# Heavy- and light-chain substitutions against GTP pyrophosphokinase

Target, GTP pyrophosphokinase (the sequence may be one domain of it): MTQNKVELAEKLSKESHQGQKYGPHDYFDYHIKGVVNSLIEHQFSEIYIITALLHDSVEDTPLTLDKIESIFGKEVRDAVDALTKRETETREEYLIRCSLNPIARVVKLHDAAFNAHNSHKENNQSRVDYYLQTMLAVSTAQDRLG

Starting antibody Fv, heavy and light variable domains, each chain numbered sequentially from its first residue: VH: QVQLQQSRAELARPGASVKMSCKASGYTFTSYDIQWVKQRPGQALEWIGYIIPKNGRTKNNQKFKDKATLTADKSSSTAYMQLSSLTSDDSAVYYCARYDGYLDYWGQGTTLTVSS VL: DIVLTQSPAILSVTPGDSVSLSCRASQSIYKILHWYQQRSHESPRLLITYATKLQSGIPSRFSGNGSGTDFTLNINSVETEDFGMYFCQQHLFYPITFGGGTKLEIK

The two are predicted to dock like this:
Amino acid sequence: MTQNKVELAEKLSKESHQGQKYGPHDYFDYHIKGVVNSLIEHQFSEIYIITALLHDSVEDTPLTLDKIESIFGKEVRDAVDALTKRETETREEYLIRCSLNPIARVVKLHDAAFNAHNSHKENNQSRVDYYLQTMLAVSTAQDRLG
Amino acid sequence: QVQLQQSRAELARPGASVKMSCKASGYTFTSYDIQWVKQRPGQALEWIGYIIPKNGRTKNNQKFKDKATLTADKSSSTAYMQLSSLTSDDSAVYYCARYDGYLDYWGQGTTLTVSS
Amino acid sequence: DIVLTQSPAILSVTPGDSVSLSCRASQSIYKILHWYQQRSHESPRLLITYATKLQSGIPSRFSGNGSGTDFTLNINSVETEDFGMYFCQQHLFYPITFGGGTKLEIK
Repeated sequence: MTQNKVELAEKLSKESHQGQKYGPHDYFDYHIKGVVNSLIEHQFSEIYIITALLHDSVEDTPLTLDKIESIFGKEVRDAVDALTKRETETREEYLIRCSLNPIARVVKLHDAAFNAHNSHKENNQSRVDYYLQTMLAVSTAQDRLG
Repeated sequence: QVQLQQSRAELARPGASVKMSCKASGYTFTSYDIQWVKQRPGQALEWIGYIIPKNGRTKNNQKFKDKATLTADKSSSTAYMQLSSLTSDDSAVYYCARYDGYLDYWGQGTTLTVSS
Repeated sequence: DIVLTQSPAILSVTPGDSVSLSCRASQSIYKILHWYQQRSHESPRLLITYATKLQSGIPSRFSGNGSGTDFTLNINSVETEDFGMYFCQQHLFYPITFGGGTKLEIK
């Protein structure tokens, strides 16, 4: 059952991001799979993989949290929700909320690391600094909450 | 009171094009997708495609790829569908609906009749 | 494409009867199955989401069950306002597809 769930999440993510670009690259093939591959290389389990596959889908595609919960359960739904910025949140509020979910925190760190690496390849230092600050904020958020 | 108000019935000749509208009110237009559905008498409902008003992205059912063009105008909270190269098979009622994982609010429908 | 097959095509009943409408999917769609009602000359109206979740404002005589490939819409004690068409709809994957419908008509 769980192996079918990763394949299902891949298909949903690819469908949701069809036609979307990350710079000159296909969004799914480059960005989503890049984050997923980073998690696999660091030996994170299936729930992190599924969450990473779906992490940008709700914000900019028709895929909904209720559909995710119906297929993958509440734990995945809550992690994807934590990774989905709300229009009423500041960036700081979002990163704190994201950091409080243990799955979302890990996925966000790998997402930010991917974006920082890509920005470095493009010689865009201000974006490198932006994503490094994201990683710092997520990593230290619980210390700041006490 | 979520409402989707569709444009009035259309009569068209084969080969022509028509553009119908779906005006949204009672909610934030950019927060939900608009889906379009075709209903011919005695036939199953067919999904045509969607538009995401927030960013303008669309997806069409492959059957309607060269038939239907979906657009949206955020300033008027209105989604549009243009049907091109009309034939008698395009005669149907066309609905727009708000999407939230399912189609929770539907417009009243626009009837298109294509005849020579 | 995921095909949804509804049966029966026509169901003739007297008010007060209880009925079950069937929807079968060509592959597992988990619980990603929604039910709509369409009265004559009206737009469809959402009844049930995710196979079982009754929508706000829909009478409790409506219920749904099922998962995987086999789904049922139940109407306990049909009322005169319930006559019309009923459609199931899936959105596991695009394209969104609908069943052919069941017409609930007065006997």

Everything below, structures and outcomes alike, was computed by a structure prediction model; none of it has been checked at the bench.

**Trial 1.** The substitution was light F93L, in CDR-L3, made on the starting design, which was the first incumbent (the best design so far). Predicted affinity rose, and F93L was carried forward. Phenylalanine had lain against the target's L8, K11, L12 and E15, whereas leucine kept only L12. The shorter contact list does not explain the gain. At most, it suggests that a smaller nonpolar side chain was enough beside L12.

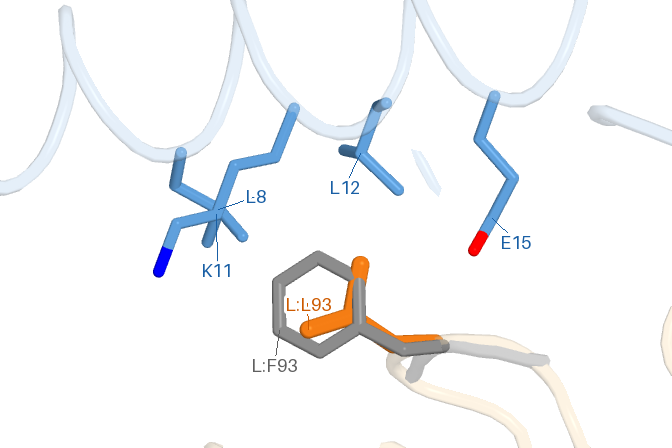
Light F93L, with the old side chain in gray, the new one in orange and the target's L8, K11, L12 and E15 in blue. Dashes in these pictures mark polar contacts in a single prediction; a bond that most other predictions lack is treated as absent in the text.

**Trial 2.** Three CDR-H2 substitutions were made together: heavy Y50F, K54Y and R57Q. The modelled interface deteriorated severely, and the incumbent stayed. In it, heavy Y50 rested on the target's P62, K54 formed salt bridges with D60 and E87, and the R57 side chain hydrogen-bonded to the backbone of S16, Q18 and D60. The variant could not be placed reliably, so its own contacts are unknown. Losing two positive charges near the acidic D60 and E87 probably hurt, but the trial cannot divide the blame.

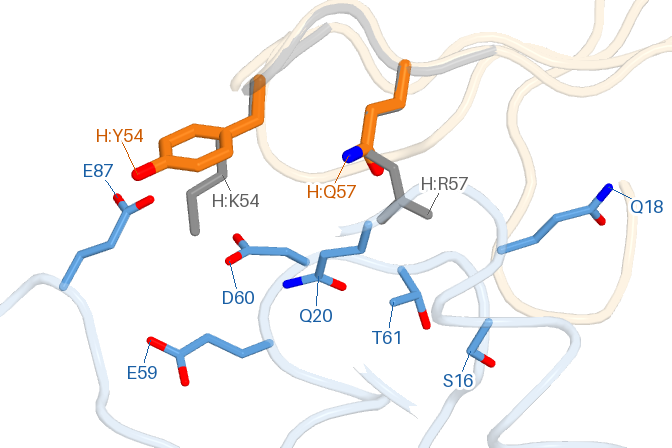
Heavy K54Y and R57Q laid onto the earlier design's pose, with the target's S16, Q18, Q20, E59, D60, T61 and E87.

**Trial 3.** Light I32L, in CDR-L1, was tried alone. Predicted affinity was essentially unchanged, and the incumbent stayed. Isoleucine had touched the target's I71; leucine touched I71 and also K67. The two side chains are equally nonpolar and nearly the same size, which may be why the exchange mattered so little.

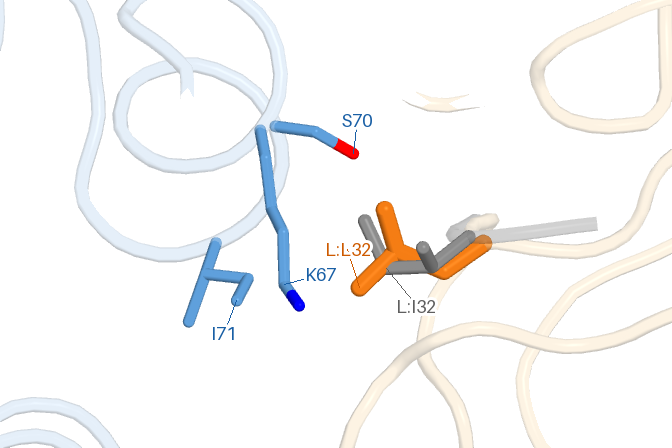
Light I32L beside the target's K67, S70 and I71.

**Trial 4.** Heavy Y99S, in CDR-H3, was paired with light H91D, in CDR-L3. The modelled interface came out level with the incumbent, which was kept. Serine lost the contact that heavy Y99 had made with the target's P62. Light D91 kept the hydrogen bond from its own backbone to K67, as H91 had. Elsewhere, heavy K54 gained contact with D60, while heavy R57 lost its bond to the backbone of Q18 and light Y94 lost its backbone bond to E15. Gains and losses may have offset one another, but the pair does not show what each substitution did.

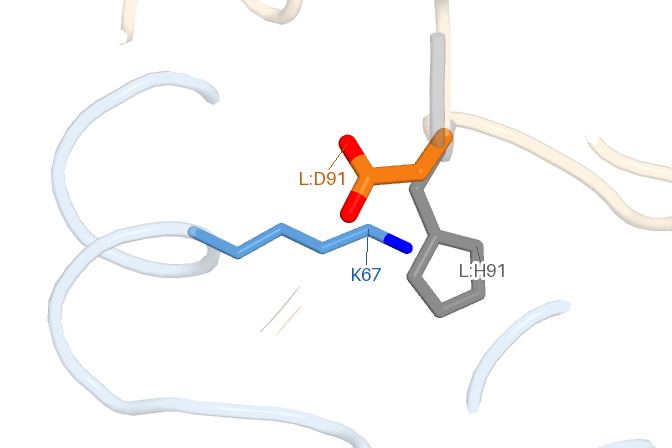
Light H91D beside the target's K67.

**Trial 5.** Heavy R57E, in CDR-H2, was combined with light Y30L, in CDR-L1. Predicted affinity fell sharply, and the incumbent stayed. Heavy R57 had bonded through its side chain to the backbone of the target's S16, Q18 and D60; light Y30 had covered K5, L8 and I71. The model gave no dependable placement for the variant. Swapping a positive charge for a negative one near D60 is a likely cause of trouble, though the loss of the tyrosine may have contributed.

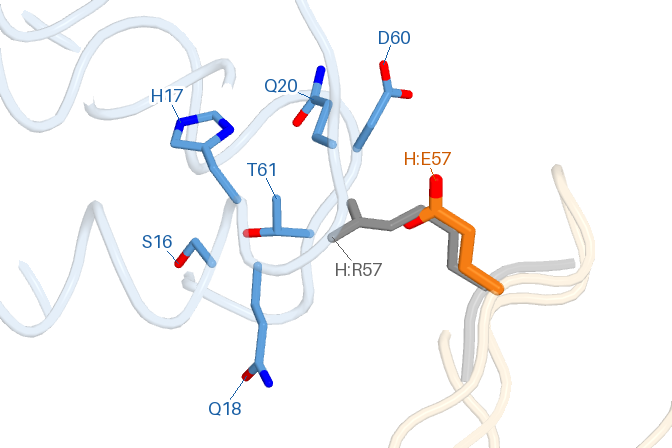
Heavy R57E laid onto the earlier design's pose, with the target's S16, H17, Q18, Q20, D60 and T61.

**Trial 6.** Light H91N, in CDR-L3, was a single substitution. It left the modelled interface about as good as before, so the incumbent was retained. Both residues made the same hydrogen bond to the target's K67 through the binder's backbone. Since that bond does not use the side chain, tolerance of the swap is unsurprising.

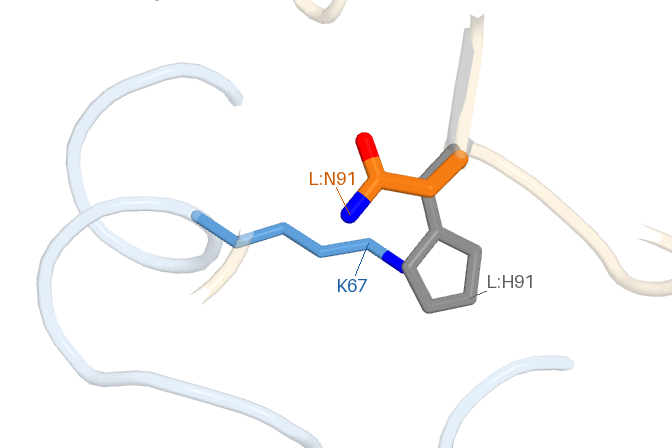
Light H91N beside the target's K67.

**Trial 7.** Heavy G101S, in CDR-H3, was also tried alone. Predicted affinity fell, and the incumbent stayed. Glycine had only grazed the target's T64, while serine formed a hydrogen bond with it. The contacts therefore point the opposite way from the outcome and leave it unexplained; an added hydrogen bond was no guarantee of a better design.

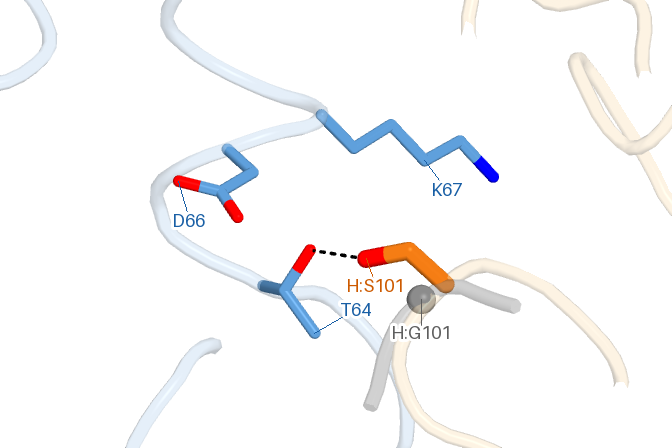
Heavy G101S beside the target's T64, D66 and K67.

**Trial 8.** Light I32V, in CDR-L1, and light H91D, in CDR-L3, were introduced together. The modelled interface improved, and both were carried forward. Valine held I71 and also reached K67, where isoleucine had touched I71 alone. D91 preserved the backbone bond to K67, although light Y94 lost its backbone bond to the target's E15. A negative charge near the positively charged K67 may have helped, but the gain belongs to the pair, as neither substitution was tested alone.

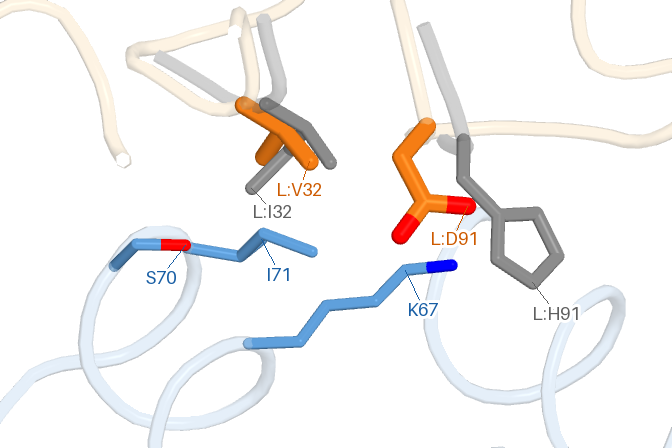
Light I32V and H91D beside the target's K67, S70 and I71.

**Trial 9.** Light Y94N, in CDR-L3, was made on the new incumbent. Predicted affinity held steady, and the substitution was not adopted. Tyrosine had lain against the target's E15; asparagine made only marginal contact there. The side chain at this position apparently contributed little to the predicted binding.

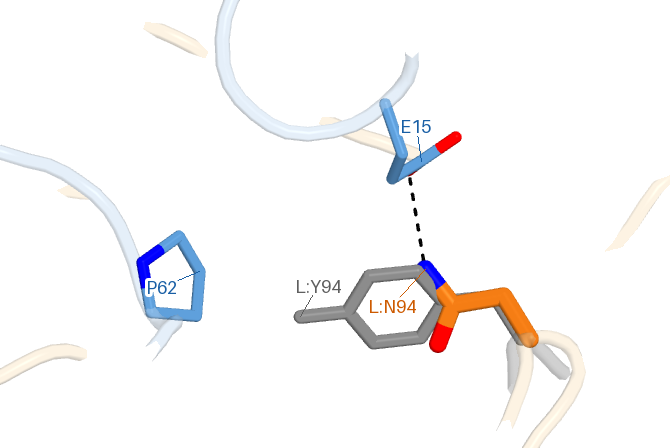
Light Y94N beside the target's E15 and P62.

**Trial 10.** Heavy Y50I, in CDR-H2, was joined by light V32I, in CDR-L1, and light L92W, in CDR-L3. The modelled interface deteriorated severely, and the incumbent stayed. Heavy I50 still touched P62, and light I32 kept K67 and I71. Light W92 retained its backbone bond to K67 and its contact with I71, and added L8 and L12. Across the interface, however, heavy K54 lost its salt bridge with D60 and R57 lost its bonds to the backbone of S16 and Q18, while K59 gained bonds to the backbone of those two residues. Losing the charged contact with D60 may account for part of the drop, but which substitution caused it is unclear.

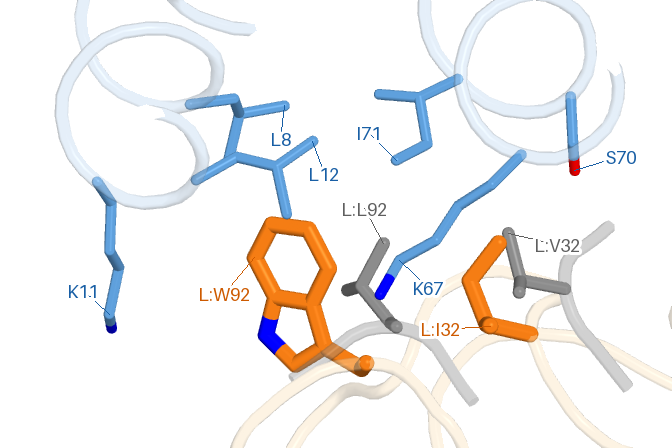
Light L92W and V32I beside the target's L8, K11, L12, K67, S70 and I71.

**Trial 11.** Heavy N55V, in CDR-H2, heavy Y99W, in CDR-H3, and light Y50M, in CDR-L2, were made together. Predicted affinity fell, and the incumbent was kept. Heavy V55 gained contact with D60, W99 added a hydrogen bond to the backbone of P62, and light D91 formed a salt bridge with K67. Against that, light M50 lost S70 and the hydrogen bond to the backbone of K67, and heavy R57 lost its bonds to the backbone of S16 and Q18. Methionine cannot replace tyrosine's hydroxyl, a plausible part of the cost, but the three effects remain entangled.

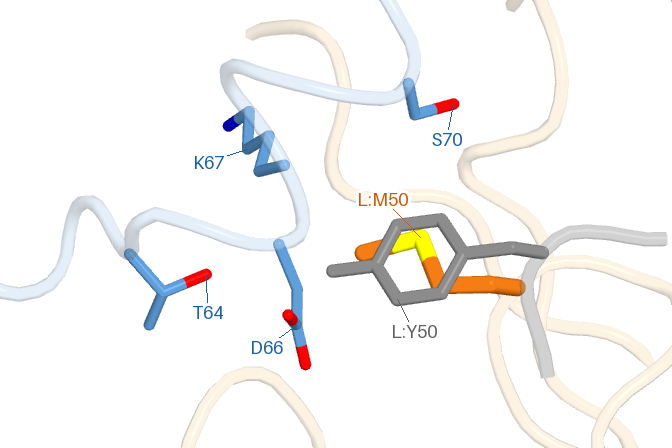
Light Y50M beside the target's T64, D66, K67 and S70.

**Trial 12.** The substitutions were heavy S31D, in CDR-H1, light Y30E, in CDR-L1, and light D91H, which restored the starting residue in CDR-L3. The modelled interface worsened, leaving the incumbent in place. Heavy position 31 had no lasting target contact either way. Light E30 formed a salt bridge with K5 and kept I71, but gave up tyrosine's contact with L8. H91 held the backbone bond to K67, and Y94 regained its own to E15. Replacing an aromatic side chain with a charged one beside L8 may have cost more than the salt bridge returned, though the other two changes cloud this.

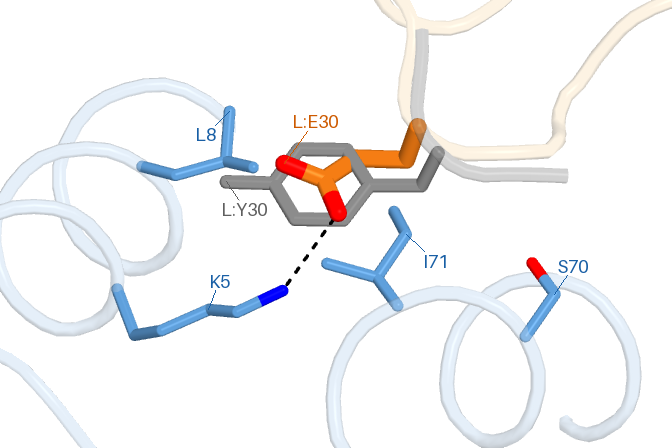
Light Y30E beside the target's K5, L8, S70 and I71.

**Trial 13.** Two neighbours in CDR-L3 were changed, light L92N and light L93W. Predicted affinity dropped sharply, and the incumbent stayed. Light L92 had touched I71 and bonded to K67 through its backbone, while L93 had covered L8 and K11. The variant had no trustworthy placement. Polar asparagine is a poor match for I71 and tryptophan is much bulkier than leucine, so either could be responsible.

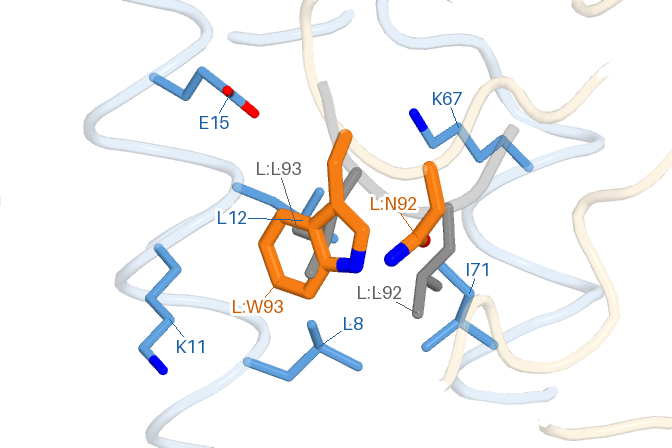
Light L92N and L93W beside the target's L8, K11, L12, E15, K67 and I71.

**Trial 14.** Heavy D33V, in CDR-H1, heavy L103F, in CDR-H3, and light Q55H, in CDR-L2, were combined. The modelled interface improved, and all three were carried forward. Only position 33 met the target: both aspartate and valine touched P62. Nonpolar valine probably suits proline better than a charged residue does, but the other two substitutions, which had no steady target contact, may also have mattered.

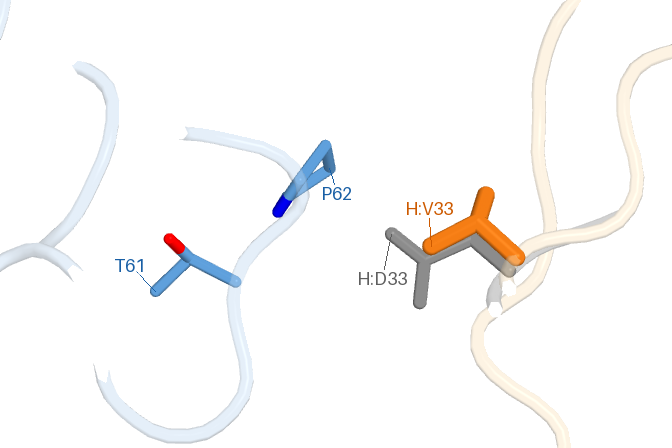
Heavy D33V beside the target's T61 and P62.

**Trial 15.** Heavy Y99S, in CDR-H3, returned, this time with light Y50G, in CDR-L2. Predicted affinity fell, and the incumbent stayed. Serine again lost P62. Glycine, with no side chain to offer, lost D66, K67 and the hydrogen bond to the K67 backbone, leaving only a slight touch on S70. The light-chain loss looks the larger, but the pair was not separated.

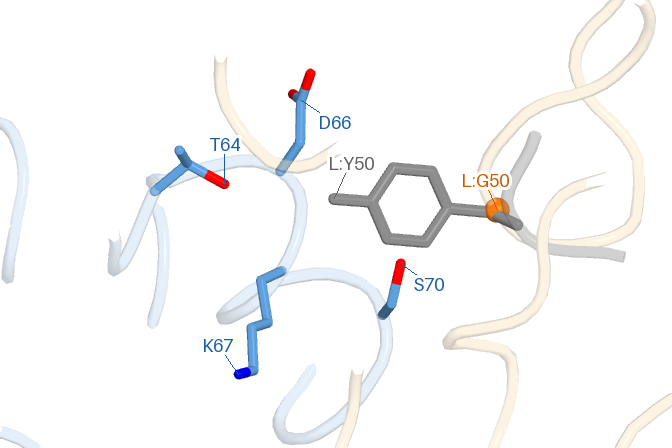
Light Y50G beside the target's T64, D66, K67 and S70.

The overall best was the design from trial 14, predicted to be far better than the start. It carries heavy D33V and L103F, and light I32V, Q55H, H91D and F93L: VH: QVQLQQSRAELARPGASVKMSCKASGYTFTSYVIQWVKQRPGQALEWIGYIIPKNGRTKNNQKFKDKATLTADKSSSTAYMQLSSLTSDDSAVYYCARYDGYFDYWGQGTTLTVSS VL: DIVLTQSPAILSVTPGDSVSLSCRASQSIYKVLHWYQQRSHESPRLLITYATKLHSGIPSRFSGNGSGTDFTLNINSVETEDFGMYFCQQDLLYPITFGGGTKLEIK

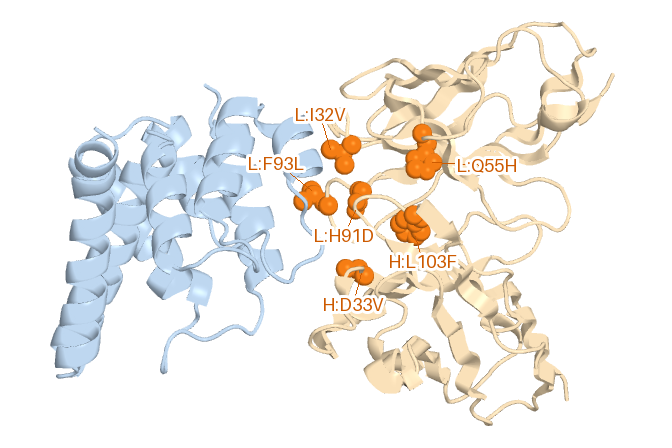
The whole final complex, with the target in pale blue, the binder in pale orange and the side chains that differ from the start as orange spheres.

**What this target wants from a binder**

The predictions favor a heavy chain that surrounds P62 with nonpolar and aromatic side chains: V33, Y50, I52 and Y99. Beside them, positive K54 suits acidic D60 and E87, and R57 reaches the target's backbone. Both substitutions at R57 came in groups that fared far worse, so keeping it is prudent, if not proven. K59, bonded to Q18, was never varied.

On the light chain, Y30 and Y50 are best left as tyrosines; every group that replaced either one lost ground, though none isolated it. Position 32 wants a modest nonpolar side chain near I71, and position 92 is safest as leucine. Leucine at 93 has the clearest support, having won alone. Position 91 tolerates several side chains because its bond to K67 comes from the backbone, and Y94 appears replaceable.

The predictions advise against removing positive charge near D60, putting polar or oversized residues at light 92 and 93, and replacing heavy G101 with serine, which lost alone despite gaining a hydrogen bond. Contact lists are a guide, not a verdict.